User: The target is a MaoC-like domain-containing protein from a Lachnospiraceae bacterium.

Target sequence: MYFEDIKVGDRIEIPETRVDPQEMLEFSKKYNGALMHTDEKHAAASWAGRITSSGIYTFALMWGYYAPRNFCGEHEVAGTHLEMDFKKPVFAGDVLHGYAAVTGKKERNPYNGTIYVHLEVFNQDGELVLTSDSDDIAKRRPGQA

Starting antibody Fv: VH: QVQLVQSGAEVKKPGSSVKVSCKASGYTFKDSFMHWVRQAPGQGLEWIGYIQISTGRTEYNQKFKDKATITADESTNTAYMELSSLRSEDTAVYYCARGFKLLKYWGQGTLVTVSS VL: DIQMTQSPSTLSASVGDRVTITCSASSSVNSFHWYQQKPGKAPKLLIYTIDILQSGVPARFSGSGSGTEFTLTISSLQPDDFATYYCHQTNSYPFTFGQGTKVEVK

In silico complex, binder last:
Amino acid sequence: MYFEDIKVGDRIEIPETRVDPQEMLEFSKKYNGALMHTDEKHAAASWAGRITSSGIYTFALMWGYYAPRNFCGEHEVAGTHLEMDFKKPVFAGDVLHGYAAVTGKKERNPYNGTIYVHLEVFNQDGELVLTSDSDDIAKRRPGQA
Amino acid sequence: QVQLVQSGAEVKKPGSSVKVSCKASGYTFKDSFMHWVRQAPGQGLEWIGYIQISTGRTEYNQKFKDKATITADESTNTAYMELSSLRSEDTAVYYCARGFKLLKYWGQGTLVTVSS
Amino acid sequence: DIQMTQSPSTLSASVGDRVTITCSASSSVNSFHWYQQKPGKAPKLLIYTIDILQSGVPARFSGSGSGTEFTLTISSLQPDDFATYYCHQTNSYPFTFGQGTKVEVK
Repeated sequence: MYFEDIKVGDRIEIPETRVDPQEMLEFSKKYNGALMHTDEKHAAASWAGRITSSGIYTFALMWGYYAPRNFCGEHEVAGTHLEMDFKKPVFAGDVLHGYAAVTGKKERNPYNGTIYVHLEVFNQDGELVLTSDSDDIAKRRPGQA
Repeated sequence: QVQLVQSGAEVKKPGSSVKVSCKASGYTFKDSFMHWVRQAPGQGLEWIGYIQISTGRTEYNQKFKDKATITADESTNTAYMELSSLRSEDTAVYYCARGFKLLKYWGQGTLVTVSS
Repeated sequence: DIQMTQSPSTLSASVGDRVTITCSASSSVNSFHWYQQKPGKAPKLLIYTIDILQSGVPARFSGSGSGTEFTLTISSLQPDDFATYYCHQTNSYPFTFGQGTKVEVK
């Protein structure tokens, strides 16, 4: 969609997505090797009691559905900001689901505008496990001249 | 530990309205959704809609859009569903259920009987 | 709307029988669940995301399927399993249930 076509309150639902134990562990070994995400003995002694997903992996798993289907589509210019909150631990075998929503818009110039996107992720128990807020720049419709 | 306790059974006359309550405990109320599901006597389950507590956003089954109004009060951890212009076909058990895609936790149900 | 059609509507069975209930969706879904309901009680989540057993659900229950065709199987029916079963999709709005399958004593 062009900037003008995107409405505050628009949502993209993210279907049930399983947290695969092998993929989760491989991600942690490459990108976030903290012992809480990679070492079973260490994690068993932790408050979580088992290996947890890296918060970045949990985000990436859900964002992977959203990104190719994003609100801006072929009119996407760039993402420019991303914040994440990790609310609850995520474990292998969890089933995650969620949505991305447009929470605001801001005109920038005659050629583009900013779309604010909020992501919420829930586990199989209906618990909120992750939120994120991000910016995405969309093209405006070509001028009416 | 999650509990949903609904208001008691109601007997109503056609043309009136009713407001069913669902009091939640054992979780962070604002971080979830509350659904309403109906079951007419001897019939199956029908999804009415939900409210997202944190935003007040609602989604309705089009069948119930002009019949049901779903609201919530964060200060009392209570969700409500109001049924308007009651008719005999509105006689059913009405359930609240907590979750987004999976309805794991259900209230006990509230029987609404509409009779002249 | 995605219509969910269960088969059969009613099934008479004896303890020990293998029971199979099917659910057909009018279009492809991957957010698909099964609920069990007994008279006078709220529905209970039985299987979620096609094939994952909810905590406390006996191993004799299983789910399978993909696309538009889904199956609930009870490998050896027990007295506690006489109930009505509903399929449910949460792929698109409105969320819809199947009409139910009543499993009753033969």

Expert: Every structure and binding effect here comes from evaluating computer-modelled interfaces, not from measurement.

User: Numbering runs sequentially along each chain, with H: and L: marking the antibody's heavy and light chains and target residues unprefixed. H:Arg57 rests against Arg11, despite their shared positive charge. How would you categorise H:Arg57Tyr: affinity-enhancing, affinity-reducing or affinity-neutral?

Expert: Strongly affinity-reducing, by prediction. Tyrosine still touches Arg11, and H:Gln52 gains packing against Tyr99. Removing a like-charge pairing looks helpful, so the contacts don't explain the loss.

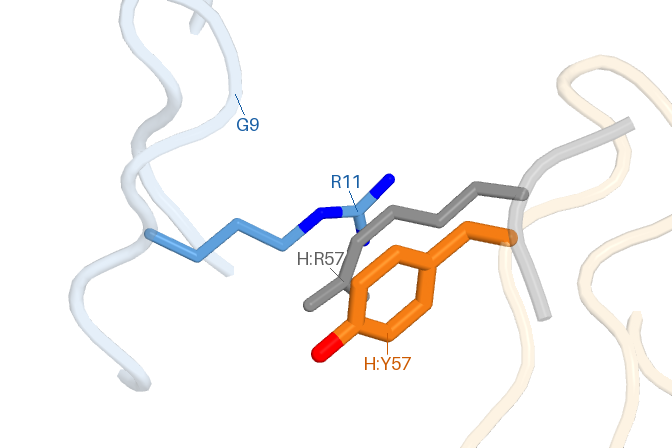
H:Arg57Tyr beside Gly9 and Arg11, with the old side chain gray, the new one orange and target residues blue. The close-ups each come from a single predicted structure, whose polar contacts are dashed; some don't hold up in repeat predictions, and the text doesn't count them.

User: H:Leu102, in CDR-H3, touches Gln124. Is it true, as my colleague thinks, that H:Leu102Arg binds more poorly than our reference, the starting design?

Expert: Yes, predicted binding is weaker. Arginine forms a salt bridge with Glu16 and a hydrogen bond to the Gln124 backbone, but H:Phe100 loses contact with Gly98 and Tyr99. Accommodating the longer side chain may cost more than the new bonds repay.

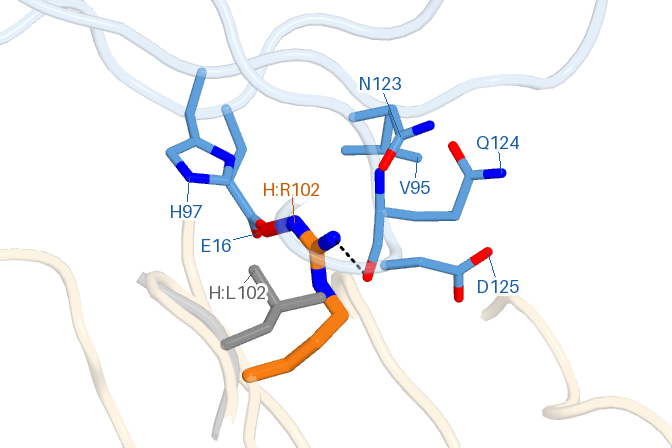
H:Leu102Arg among Glu16, Val95, His97 and Gln124.

User: Gain, loss or no change from H:Leu102Ile, at that same Gln124 contact?

Expert: A predicted gain, and this candidate becomes the reference. Isoleucine keeps Gln124 and also reaches His97. Nearby contacts shift: H:Ser32 gains a hydrogen bond to the Gly126 backbone, while H:Phe100 leaves Tyr99. Branching closer to the backbone probably fits this spot better while keeping it hydrophobic.

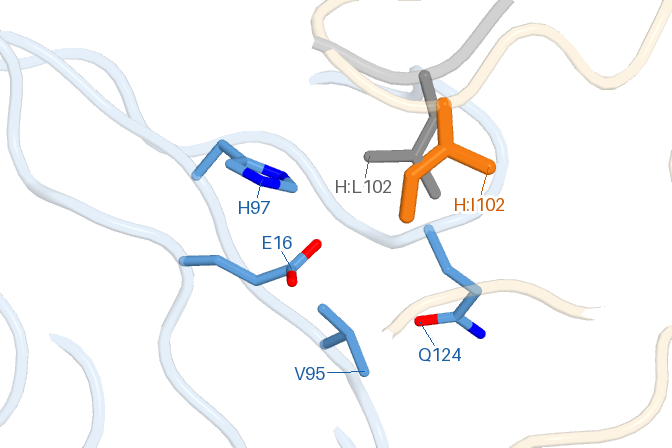
H:Leu102Ile with Glu16, Val95, His97 and Gln124.

User: Back to H:Arg57, in CDR-H2 against Arg11. Is the H:Arg57Lys candidate a stronger binder than the reference?

Expert: No, it is predicted to be weaker. Lysine keeps both the contact and the like charge beside Arg11, while L:Thr49 loses its packing against Arg18. Positive charge alone apparently cannot replace arginine, whose flat guanidinium group may sit better against another arginine.

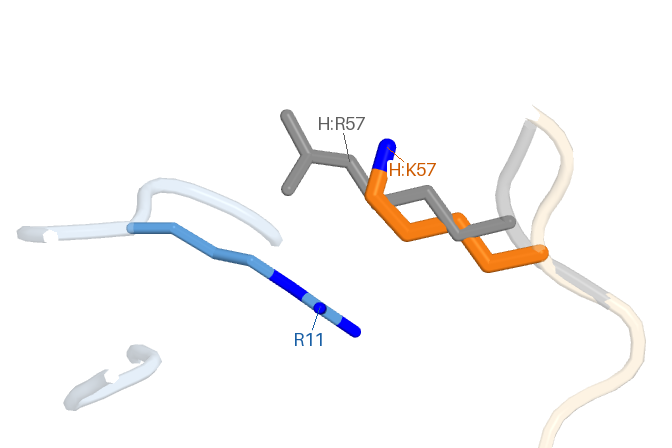
H:Arg57Lys next to Arg11.

User: L:Ser31, in CDR-L1, touches and hydrogen-bonds to Glu16. Does L:Ser31Asp improve recognition of the target?

Expert: No, modelled recognition worsens. Aspartate contacts Pro15 and Glu16 and bonds to the Glu16 backbone, but it brings two negative charges together. Their repulsion probably outweighs the added contact.

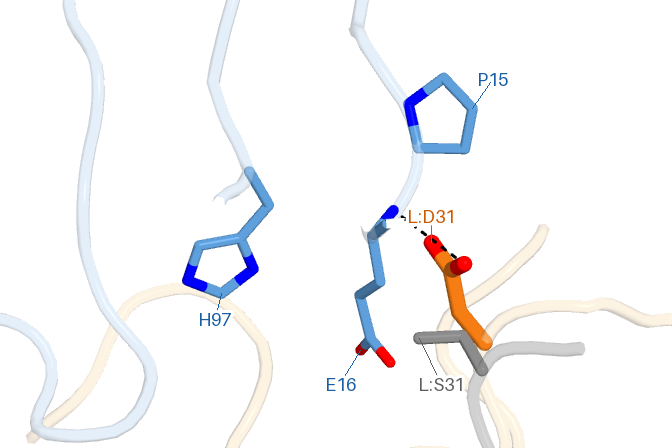
L:Ser31Asp near Pro15, Glu16 and His97.

User: H:Gln52, in CDR-H2, hydrogen-bonds to Arg11, Tyr99 and Glu120. What happens to binding if we go with H:Gln52Asp?

Expert: Predicted binding gets much weaker. No reliable bound arrangement emerges, so the new contacts are unknown. Aspartate is shorter, lacks glutamine's hydrogen-bond donor and could repel Glu120, any of which might break this network.

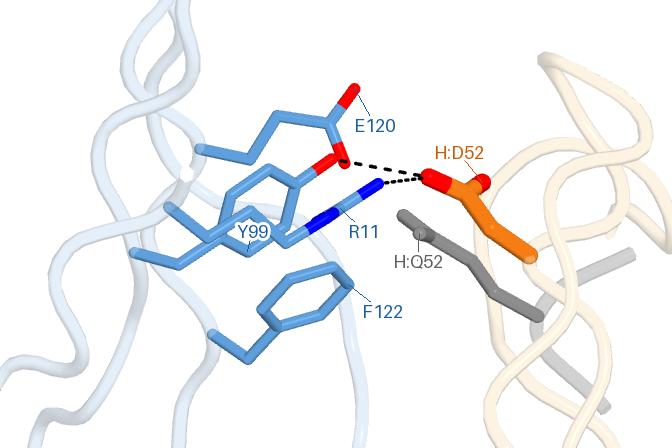
H:Gln52Asp with Arg11, Tyr99, Glu120 and Phe122.

User: H:Arg98, in CDR-H3, hydrogen-bonds to the backbone of Asp125 and Gly126. Is H:Arg98Gln affinity-enhancing, affinity-reducing or affinity-neutral?

Expert: About neutral in the predictions, so the reference keeps arginine. Glutamine retains the Asp125 bond but not the one to Gly126, and H:Gln52 loses its bond to Arg11. A neutral donor seems able to do much of this job.

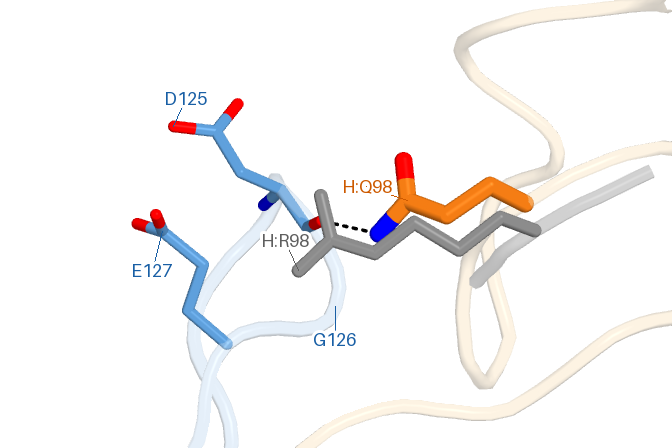
H:Arg98Gln alongside Asp125, Gly126 and Glu127.

User: H:Phe100, in CDR-H3, lies against His97, Gly98 and Phe122. My colleague expects H:Phe100Pro to bind more poorly than the reference. Is that so?

Expert: Yes, the prediction agrees. Proline touches His97, Phe122 and Gly126 but misses Gly98. H:Ser32 also loses its Gly126 bond, and H:Ile102 leaves His97. Proline probably covers these target strands less well than an aromatic ring and may reshape the antibody loop.

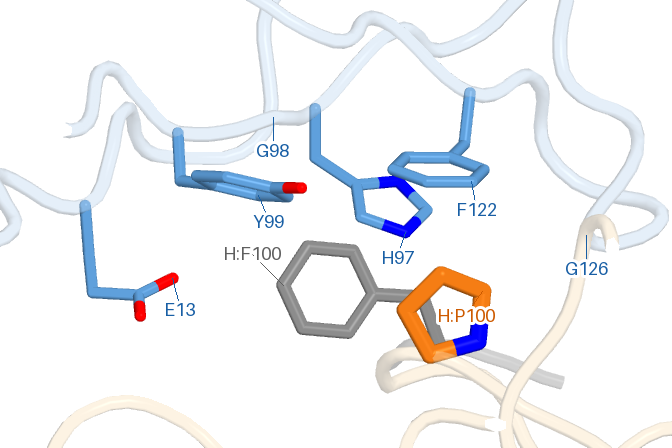
H:Phe100Pro amid His97, Gly98, Phe122 and Gly126.

User: L:Thr49, in CDR-L2, nestles among Glu16, Arg18 and Val95, with a hydrogen bond to Glu16 and a backbone bond to Arg18. Gain, loss or no change from L:Thr49Gln?

Expert: A large predicted loss. Glutamine keeps the backbone bond and still touches Glu16 and Val95, but the Glu16 hydrogen bond and Arg18 packing disappear. Threonine's short reach likely puts its hydroxyl just where Glu16 can use it.

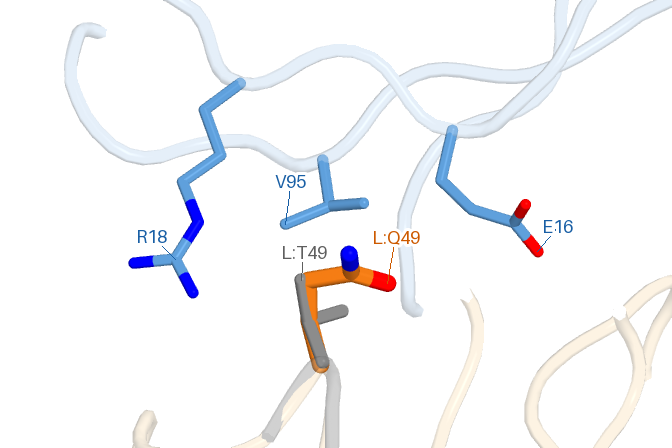
L:Thr49Gln beside Glu16, Arg18 and Val95.

User: At that same threonine, does L:Thr49Phe make a stronger binder than the reference?

Expert: No, computed binding is far weaker, and the antibody cannot be placed with confidence. Phenylalanine has no hydroxyl for Glu16 and is probably too bulky, consistent with a site that prefers something small.

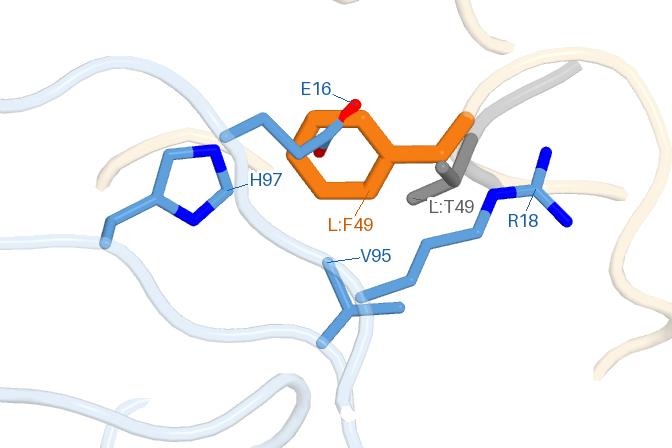
L:Thr49Phe overlaid on the reference pose, with Glu16, Arg18, Val95 and His97.

User: L:Phe32, in CDR-L1, only grazes Glu16, while the framework residue L:Tyr48 leans on Val95 and Gln124. Do L:Phe32Gly and L:Tyr48Trp together improve recognition?

Expert: No, predicted recognition worsens sharply, leaving no dependable complex to inspect. Glycine might loosen its loop, or tryptophan might crowd the interface, but neither mutation can be blamed individually.

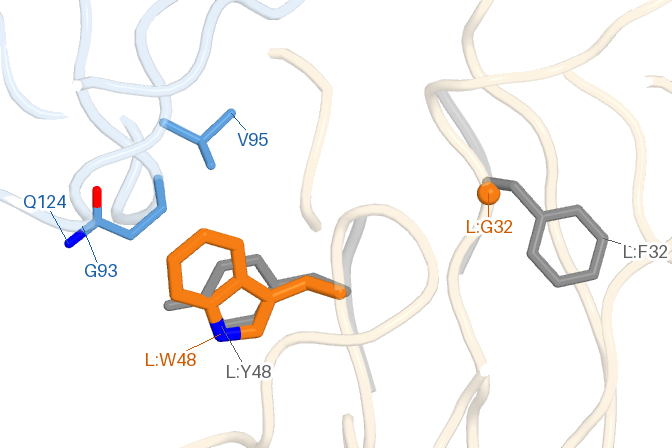
L:Tyr48Trp and L:Phe32Gly with Gly93, Val95 and Gln124.

User: H:Asp31, in CDR-H1, touches Leu128, and H:Arg57 touches Arg11. What happens if we combine H:Asp31Glu with H:Arg57Tyr?

Expert: Predicted binding is roughly unchanged, and the reference stays. Both new residues keep the old partners. H:Arg57Tyr alone is very unfavorable in the starting design, so H:Glu31 or the inherited H:Ile102 may offset it, though the contacts don't show how.

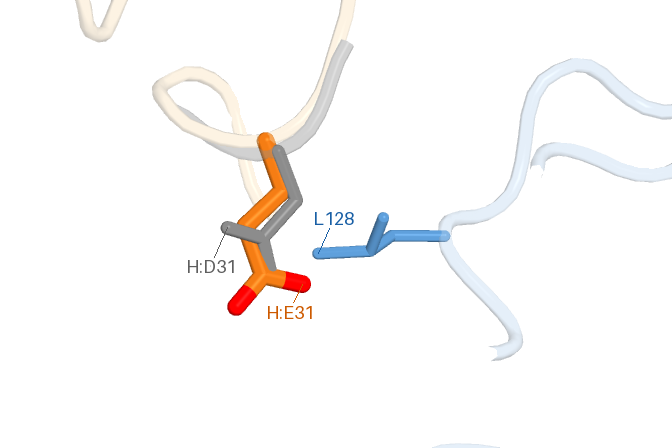
H:Asp31Glu next to Leu128.

User: H:Phe100 meets His97, Gly98 and Phe122, and L:Phe32 brushes Glu16. How would you categorise H:Phe100Trp with L:Phe32Val: enhancing, reducing or neutral?

Expert: Affinity-enhancing, as modelled, and both mutations enter the reference. Tryptophan keeps phenylalanine's partners and adds Glu13 and Tyr99. Valine makes no lasting target contact, and L:Ser31 loses its packing against Glu16. Broader coverage by the larger ring is a plausible reason, but the gain belongs to the pair.

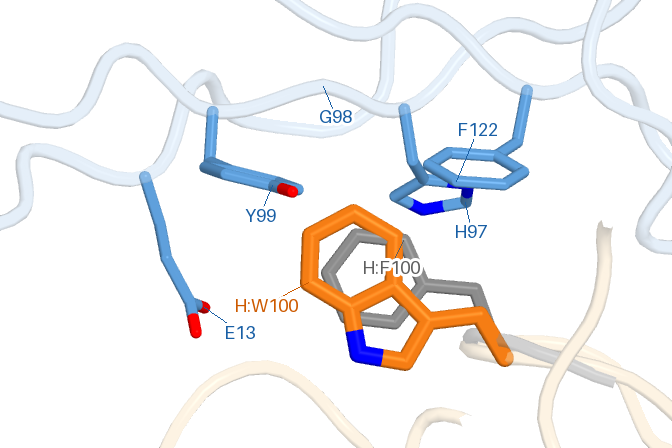
H:Phe100Trp with Glu13, His97, Gly98, Tyr99 and Phe122.

User: H:Gly99, in CDR-H3, scarcely reaches Gly126. Does H:Gly99Asp bind more poorly than the reference, as my colleague suspects?

Expert: Yes, far more poorly by prediction, with no trustworthy binding geometry. The loop may need glycine's small size or flexibility, and aspartate could also be repelled by Asp125 and Glu127.

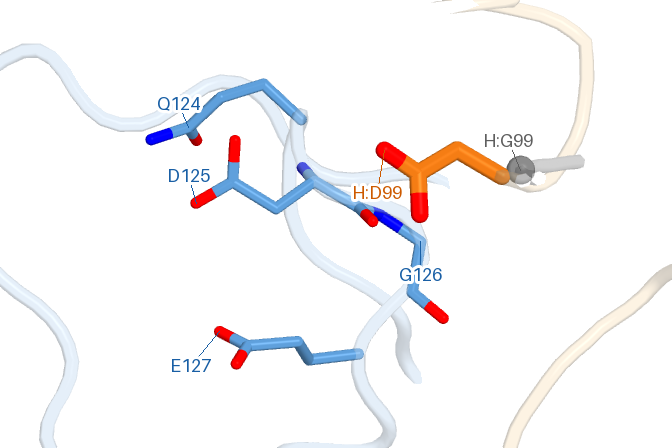
H:Gly99Asp overlaid on the reference pose, with Gln124, Asp125, Gly126 and Glu127.

User: Which candidate is best overall?

Expert: The one carrying H:Leu102Ile, H:Phe100Trp and L:Phe32Val. It is predicted to bind far better than the starting design, with a confidently modelled interface.

Final sequence: VH: QVQLVQSGAEVKKPGSSVKVSCKASGYTFKDSFMHWVRQAPGQGLEWIGYIQISTGRTEYNQKFKDKATITADESTNTAYMELSSLRSEDTAVYYCARGWKILKYWGQGTLVTVSS VL: DIQMTQSPSTLSASVGDRVTITCSASSSVNSVHWYQQKPGKAPKLLIYTIDILQSGVPARFSGSGSGTEFTLTISSLQPDDFATYYCHQTNSYPFTFGQGTKVEVK

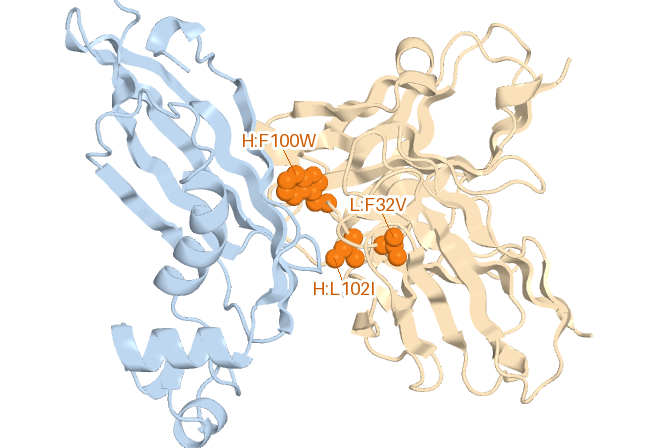
The final complex, with the target pale blue, the antibody pale orange and the side chains changed from the start as orange spheres.

User: What does this target want from a binder?

Expert: The predictions favor a large aromatic at H:100 over His97, Gly98, Tyr99 and Phe122, best as tryptophan paired with L:Val32, and a compact hydrophobic isoleucine at H:102 against His97 and Gln124.

Around that center, they favor well-placed polar groups: H:Gln52 linking Arg11, Tyr99 and Glu120, and the small hydroxyl residues L:Ser31 and L:Thr49 at Glu16. Arginine is the safest choice at H:57, while H:98 accepts arginine or glutamine. Modelled salt bridges join H:Lys101 to Glu13, H:Lys104 to Asp125 and L:Asp51 to Arg18, though no mutation tests them.

The predictions disfavor aspartate at L:31, H:52 and H:99, all near acidic target residues, as well as larger side chains at L:49, proline at H:100, arginine at H:102, and L:Gly32 combined with L:Trp48.